Greasy strand, greasy helix: a nanobody on a Vibrio lipoprotein domain

Let me begin with a phenylalanine. It sits on a strand of the target, its aromatic ring offered to whatever docks there, with a second phenylalanine close by and a leucine-rich helix alongside. The target is an ABC-type transport auxiliary lipoprotein component domain-containing protein from Vibrio, and the sequence used may be one domain of it.

Target sequence: MPHSVDAPKLEIEFEQFNGSYTGNAELKGSWKLGEKQGEFDIEEPLAEDGYPALVTALSQGLTSLLADIQQQAN

The binder was a nanobody, numbered here straight along its chain rather than by an antibody scheme.

Starting nanobody: QVKLQQSGGGLVQPGGSLRLSCAASESLSVLYMMGWYRQAPGNQRELVATILSSGYAIYADSVKGRFTISRDNAKNTVYLQMNNLEPGDTAVYYCNLIVLSLGGPPVEYWGQGTQVTVSS

Modelled complex:
């Protein structure tokens, strides 16, 4: 029997991956995983001013995105 | 346990260029952010640049147009090309890696630091 499928590859395309003047990290874009796909528009507040807090907030947004994708792929 | 091996740095005159490298000791996950922070004496550590595993990069305003971050997936390495260096770029540069995984918290790693000195 040939192997029926390869493991699906997660593809993420970002329209926004930045901070805003309102003090939020902004993550916007689309994703594909096998035959499933979706869009996301996530805002994460910064705990304080500055780029280190922005990177932390972006990391938190990515973690939330991955959790959402995992749930939809089930 | 991921370890970060930094290289590059040193003394350069204003207007000069340097290239920093940071190599991860292990293959990285599908989703990670890797880049540099810097710290001058008396200041807090500040972002210089970071690059997402997909290739999307973030630069601090103070370095936009002069610094370029890039990655080599085959070597698990990122590079910071620093051009038109100014005395204000003098600092210790720390490699930073944030690894993201499904269902778990991010894990952060730091390099040992590399001195960059811009002086006439």
């Amino acid at each position: 029997m040939p192997h029926s499928v390869d493991a699906p590859k997660l593809e993420i395309e970002f329209e926004q991956f930045n901070g805003s003047y309102t003090g939020n990290a902004e993550l916007k874009g689309s994703w594909k995983l096998g035959e499933k796909q979706g869009e996301f528009d996530i805002e994460e507040p910064l705990a304080e001013d500055g780029y280190p807090a922005l990177v932390t907030a972006l990391s938190q947004g990515l973690t939330s995105l991955l959790a959402d994708i995992q749930q939809q792929a089930n | 346990q991921v370890k970060l091996q930094q290289s590059g740095g040193g003394l350069v005159q204003p207007g000069g260029s340097l290239r920093l490298s940071c190599a991860a000791s292990e293959s990285l996950s599908v989703l990670y952010m890797m880049g540099w922070y810097r710290q001058a004496p008396g200041n807090q550590r500040e972002l210089v640049a970071t690059i997402l595993s997909s290739g999307y990069a973030i630069y601090a305003d103070s370095v936009k147009g002069r610094f370029t971050i890039s990655r080599d997936n085959a070597k698990n390495t990122v590079y910071l090309q620093m051009n038109n260096l100014e005395p204000g770029d003098t600092a210790v540069y720390y490699c930073n890696l944030i690894v993201l995984s499904l269902g778990g918290p991010p894990v952060e790693y730091w390099g040992q630091g590399t001195q960059v000195t811009v002086s006439s």

That phenylalanine is the target's F14, and its neighbor is F17. In the starting model, the binder's L52 covered both. L31, M33 and L100 met the target's helix at L62, L102 reached L66 and Q70, and the framework residue L47 leaned on Y51 and V55. Both the complexes and the rankings I describe came out of computation; nobody measured binding at the bench. Each round was compared with the current lead, which at first was the starting nanobody.

1. The first substitution was L31I, in CDR1 of the binder. It ranked level with the current lead, which stayed in place. L31 had rested against the target's L62 and L66. The isoleucine could not be placed reliably in the model, so its contacts are unknown. Leucine and isoleucine are equally large and equally nonpolar, which may be why little changed.

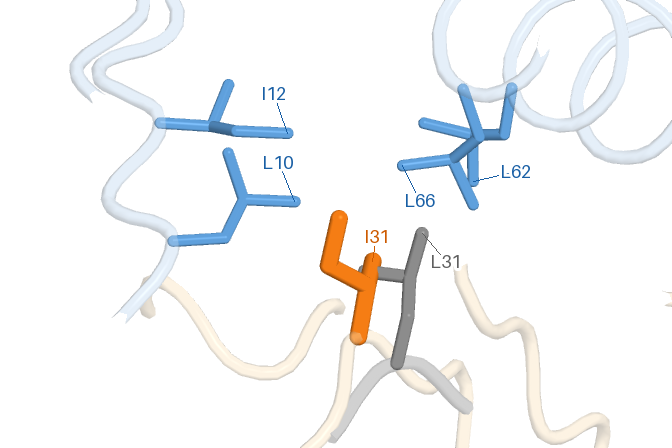
Close-up of L31I, with the old side chain in gray, the new one in orange, and the target's L10, I12, L62 and L66 in blue. Each close-up shows one of several predicted models, with close polar atoms joined by dashes; the text goes by what most predictions agree on, which may be fewer bonds.

2. Next came S54F, in CDR2. Predicted affinity was about the same, and the lead was kept. The serine had only grazed the target's F14, whereas the new phenylalanine lay firmly against it, ring near ring. On paper that was a gain in aromatic contact, yet the ranking did not move, and the contacts do not say why.

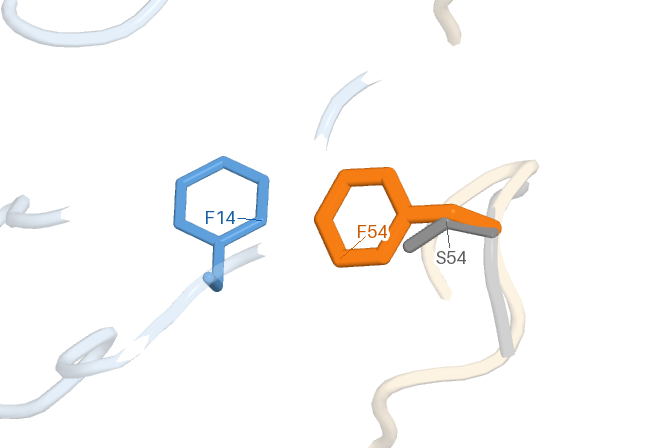
Close-up of S54F beside the target's F14.

3. The third round was L52G, also in CDR2. This one ranked lower than the current lead and was dropped. L52 had covered both F14 and F17 of the target. Glycine has no side chain to offer them, and the model gave no dependable position for it. The likely reason is simply the loss of nonpolar surface between binder and target.

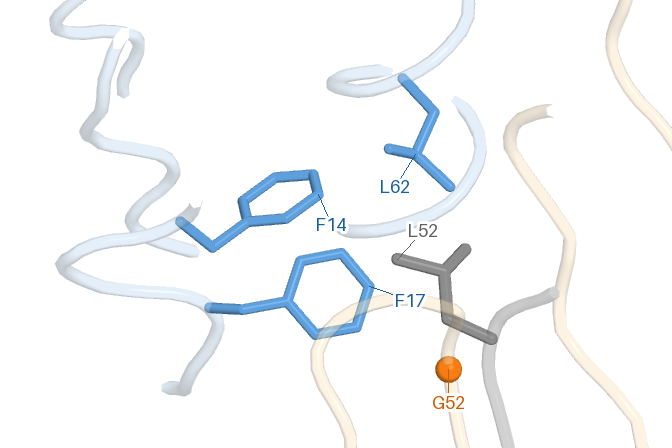
Close-up of L52G, with the target's F14, F17 and L62.

4. At the same position, L52I followed. It ranked level, so the lead did not change. The isoleucine touched the same two target residues, F14 and F17, that the leucine had. With size and greasiness preserved, a similar prediction was unsurprising.

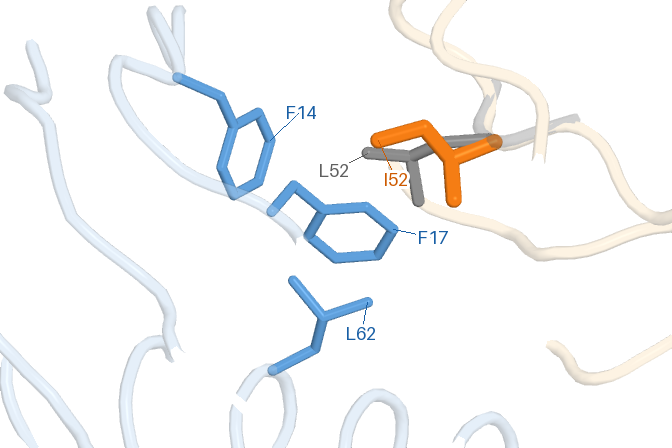
Close-up of L52I, with the target's F14, F17 and L62.

5. Then we moved to CDR3 with G103S. Predicted affinity was lower, and the substitution was not carried forward. G103 had made only a marginal contact with the target's Q70, and the serine had no reliable placement in the model. The contacts therefore do not explain the drop; one possibility is that the added side chain was awkward in a spot occupied by glycine.

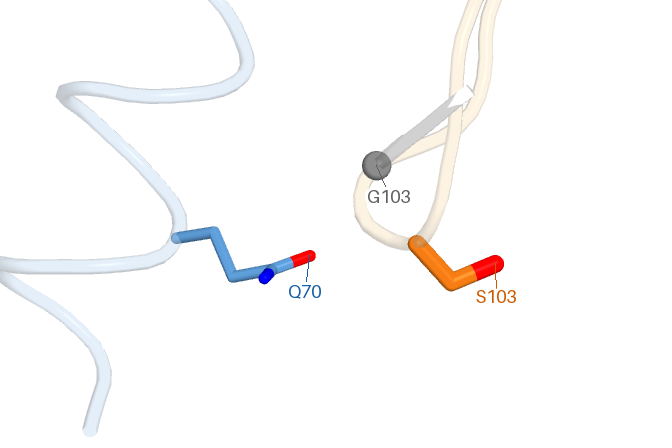
Close-up of G103S near the target's Q70.

6. Back in CDR2, the substitution was S54A. It ranked higher and became the current lead. The alanine settled against F14, which the serine had merely brushed. Elsewhere, L31 reached the target's I12, and the side chain of Y56 hydrogen-bonded to the backbone of F14 while also resting on its ring; M33 let go of S59. My inference is that a small nonpolar group suited this place beside an aromatic ring better than a small polar one.

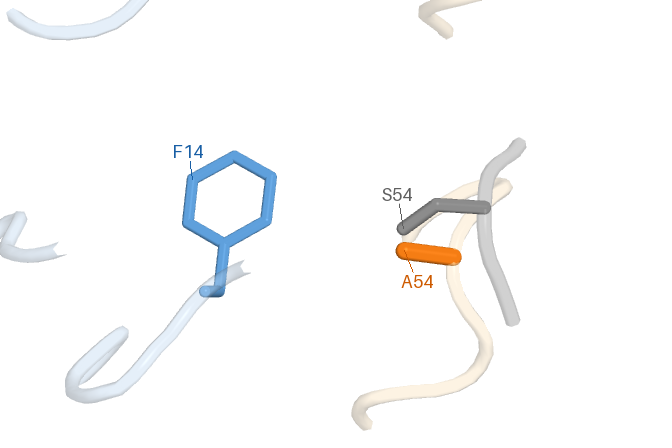
Close-up of S54A beside the target's F14.

7. Working now from the A54 design, one round combined L52I/I58M/L102T. It ranked far lower, and the lead stood. Before the change, L52 covered F14 and F17, I58 touched F17 and L58, and L102 sat among L10, L66, I69 and Q70 of the target. None of the three replacements could be placed with confidence. Threonine is smaller and more polar than leucine, a doubtful fit for that mostly nonpolar pocket, but the three effects cannot be separated here.

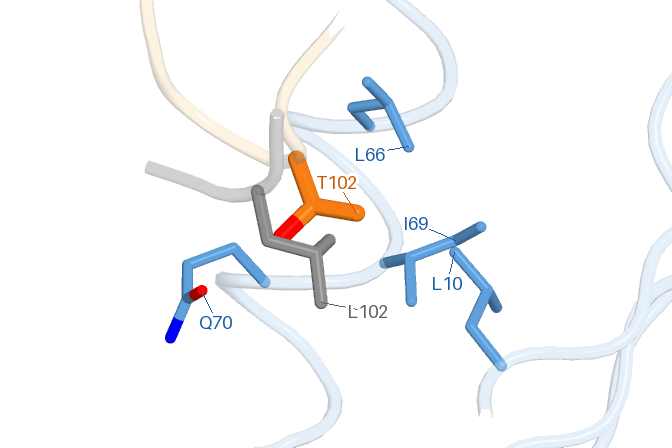
Close-up of L102T from this round, laid onto the earlier design's pose, with the target's L10, L66, I69 and Q70.

8. L52I was then tried alone on the same lead. Predicted affinity was lower this time, and the leucine stayed. The isoleucine still met F14 and F17. M33 even regained S59, and the backbone of G103 formed a hydrogen bond to Q70. Nothing in those contacts accounts for the lower rank, so the lesson is a modest one: the same swap can score differently once its surroundings have changed.

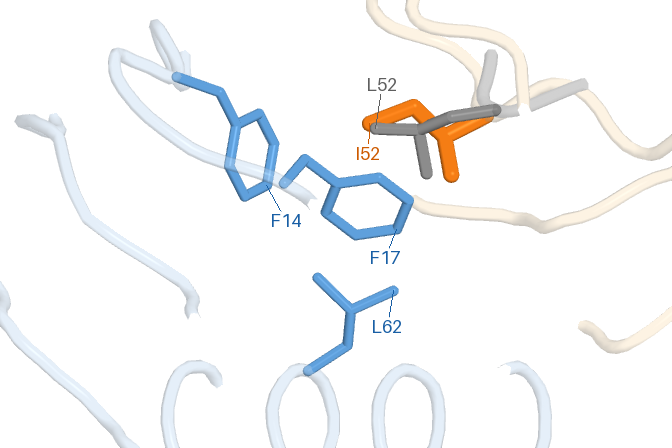
Close-up of L52I in the A54 design, with the target's F14, F17 and L62.

9. The next substitution was L52K. It ranked far lower and was set aside. A nonpolar leucine that had covered F14 and F17 gave way to a long side chain with a positive charge, and the model could not place it reliably. Burying a charge against two phenylalanines is costly, and that is the probable reason.

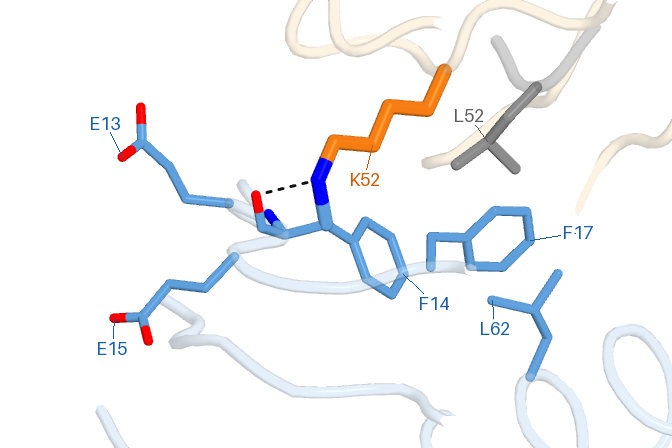
Close-up of L52K, with the target's E13, F14, E15, F17 and L62.

10. L52P came after it. Predicted affinity was again far lower, and L52 was retained. Proline is nonpolar, but it is smaller than leucine and it restricts the backbone. No trustworthy contacts with F14 or F17 could be read from the model. Lost reach, a disturbed loop, or both may have been to blame.

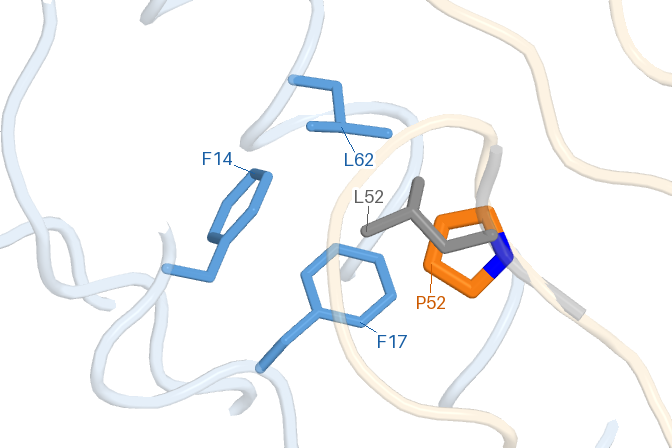
Close-up of L52P, with the target's F14, F17 and L62.

11. Another combined round was M33W/I58W/L102N. It ranked far lower, leaving the lead unchanged. M33 had touched F17 and L62, I58 had touched F17 and L58, and L102 had filled its place among L10, L66, I69 and Q70. None of the new side chains had a reliable position. Two much bulkier rings and a polar asparagine all arrived at a close-fitting, greasy surface, and any of them could have done the damage.

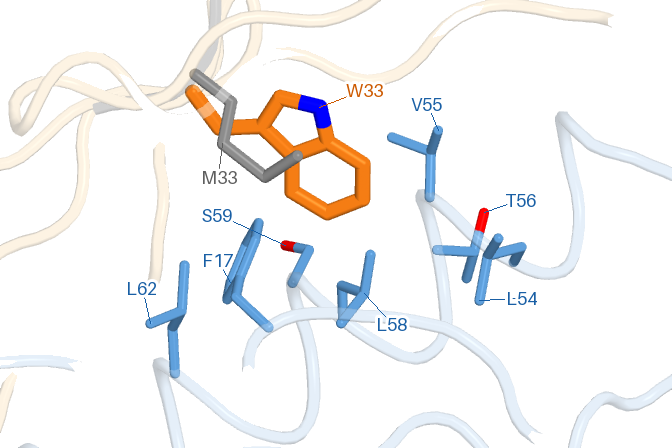
Close-up of M33W from this round, laid onto the earlier design's pose, with the target's F17, L54, V55, T56, L58, S59 and L62.

12. Then a single substitution in CDR2, Y56F. It ranked higher and became the current lead. The change removed one hydroxyl, and with it the side chain's hydrogen bond to the backbone of F14. The ring kept its contacts with F14 and F17, and L52 now also touched L62. Perhaps shedding a polar group in this nonpolar setting was worth more than the bond it had made.

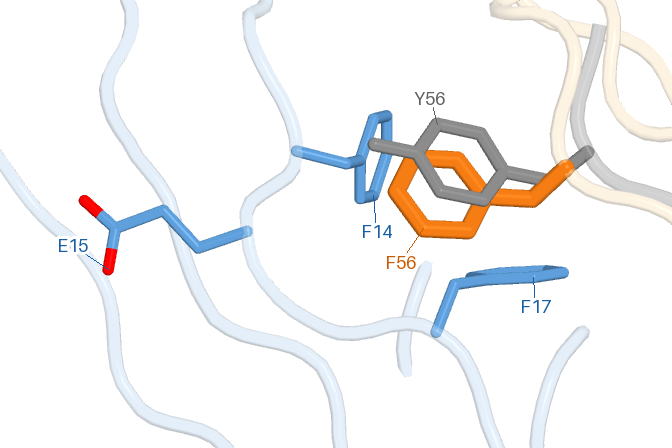
Close-up of Y56F, with the target's F14, E15 and F17.

13. On that F56 design, the next round joined V30F/I58F/S101V. Predicted affinity was far lower, and nothing was carried forward. V30 had rested on the target's L10, I58 on L58, and S101 had just met L66. The model placed none of the replacements dependably. Two of them were considerably larger than what they replaced, so crowding is a fair suspicion, though no single change can be blamed.

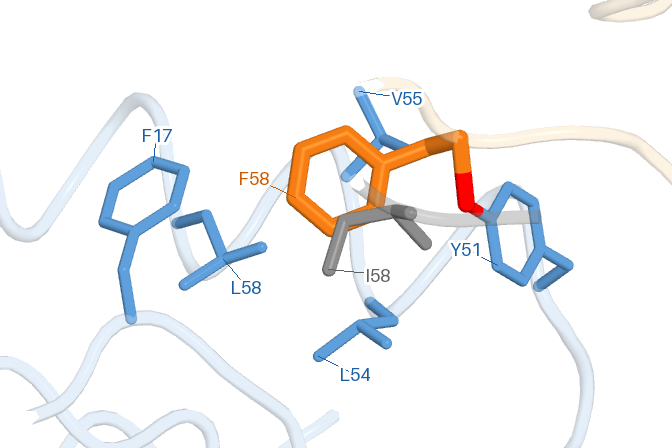
Close-up of I58F from this round, with the target's F17, Y51, L54, V55 and L58.

14. The following round combined T50V/L52I/L100Y. It ranked far higher and became the current lead. V50 rested on V55, which T50 had scarcely met. I52 kept F14 and F17 but gave up L62. In CDR3, L100 had touched L62 and T63; Y100 held L62, lay against S59 and hydrogen-bonded to it. M33 exchanged L62 for S59, L47 added P52, and I58 added V55, while A60 and D61 lost their contacts with Y51. A tyrosine can pair a nonpolar ring with a polar tip, which suits a leucine beside a serine, but the gain belongs to the trio as tested.

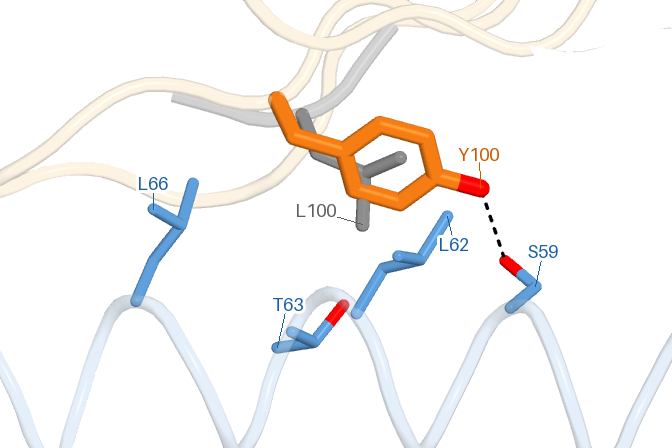
Close-up of L100Y from this round, with the target's S59, L62, T63 and L66.

15. From there came F56P/Y100F/S101T. It ranked far lower, and the lead held. P56 kept F17 but lost F14. F100 still touched S59 and L62 and added L66, but without the hydroxyl the hydrogen bond to S59 was gone. T101 met L66 as lightly as the serine had. M33 swapped F17 for L62, and I58 lost L58. The missing aromatic ring and the missing hydrogen bond are both plausible causes, and this round could not divide them.

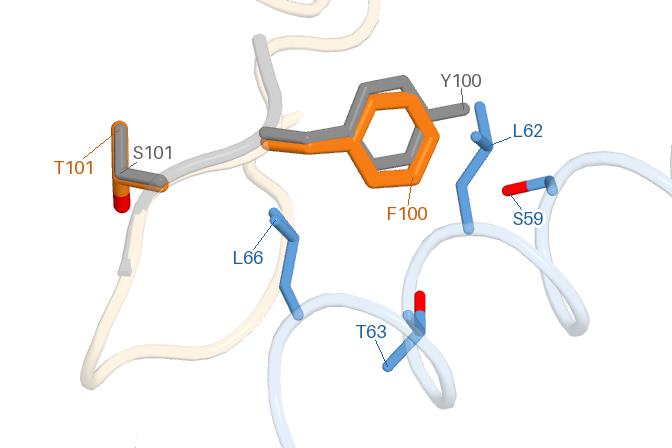
Close-up of Y100F and S101T, with the target's S59, L62, T63 and L66.

16. The last substitution was F56I. It ranked level with the current lead, which was kept. The isoleucine still covered F14 and F17, and the only loss was M33's contact with S59. A sizeable nonpolar side chain seemed to be enough here, aromatic or not.

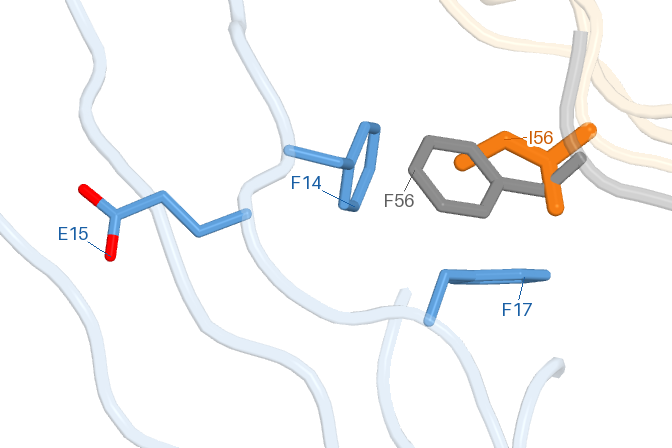
Close-up of F56I, with the target's F14, E15 and F17.

So the best design overall was the one from round 14, carrying T50V/L52I/S54A/Y56F/L100Y relative to the start, and it ranked far higher than the starting nanobody.

Final nanobody: QVKLQQSGGGLVQPGGSLRLSCAASESLSVLYMMGWYRQAPGNQRELVAVIISAGFAIYADSVKGRFTISRDNAKNTVYLQMNNLEPGDTAVYYCNLIVYSLGGPPVEYWGQGTQVTVSS

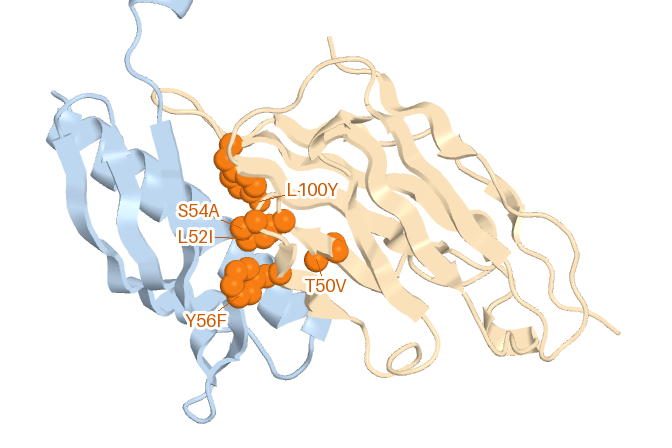
The whole final complex, with the target in pale blue, the binder in pale orange, and the side chains that differ from the start as orange spheres.

What did this target want from a binder? The predictions favored a nonpolar surface shaped to F14 and F17. Position 52 needed a branched aliphatic side chain: leucine and isoleucine traded places depending on context, while glycine, lysine and proline all ranked lower. Position 54 favored alanine over serine, and phenylalanine brought no gain over serine. Position 56 favored phenylalanine over tyrosine, with isoleucine its equal.

Along the helix, tyrosine at 100 offered a ring to L62 and a hydrogen bond to S59, and valine at 50 met V55; both came in with a combination, so their separate worth is unproven. Leucine at 102 filled the pocket around L10, L33, L66, I69 and Q70. Threonine and asparagine there appeared only in combinations that ranked far lower, as did larger or longer side chains at 58, so caution is advised at both positions. Glycine at 103 was better left alone. Above all, the predictions advised against placing charge at the center of this greasy site.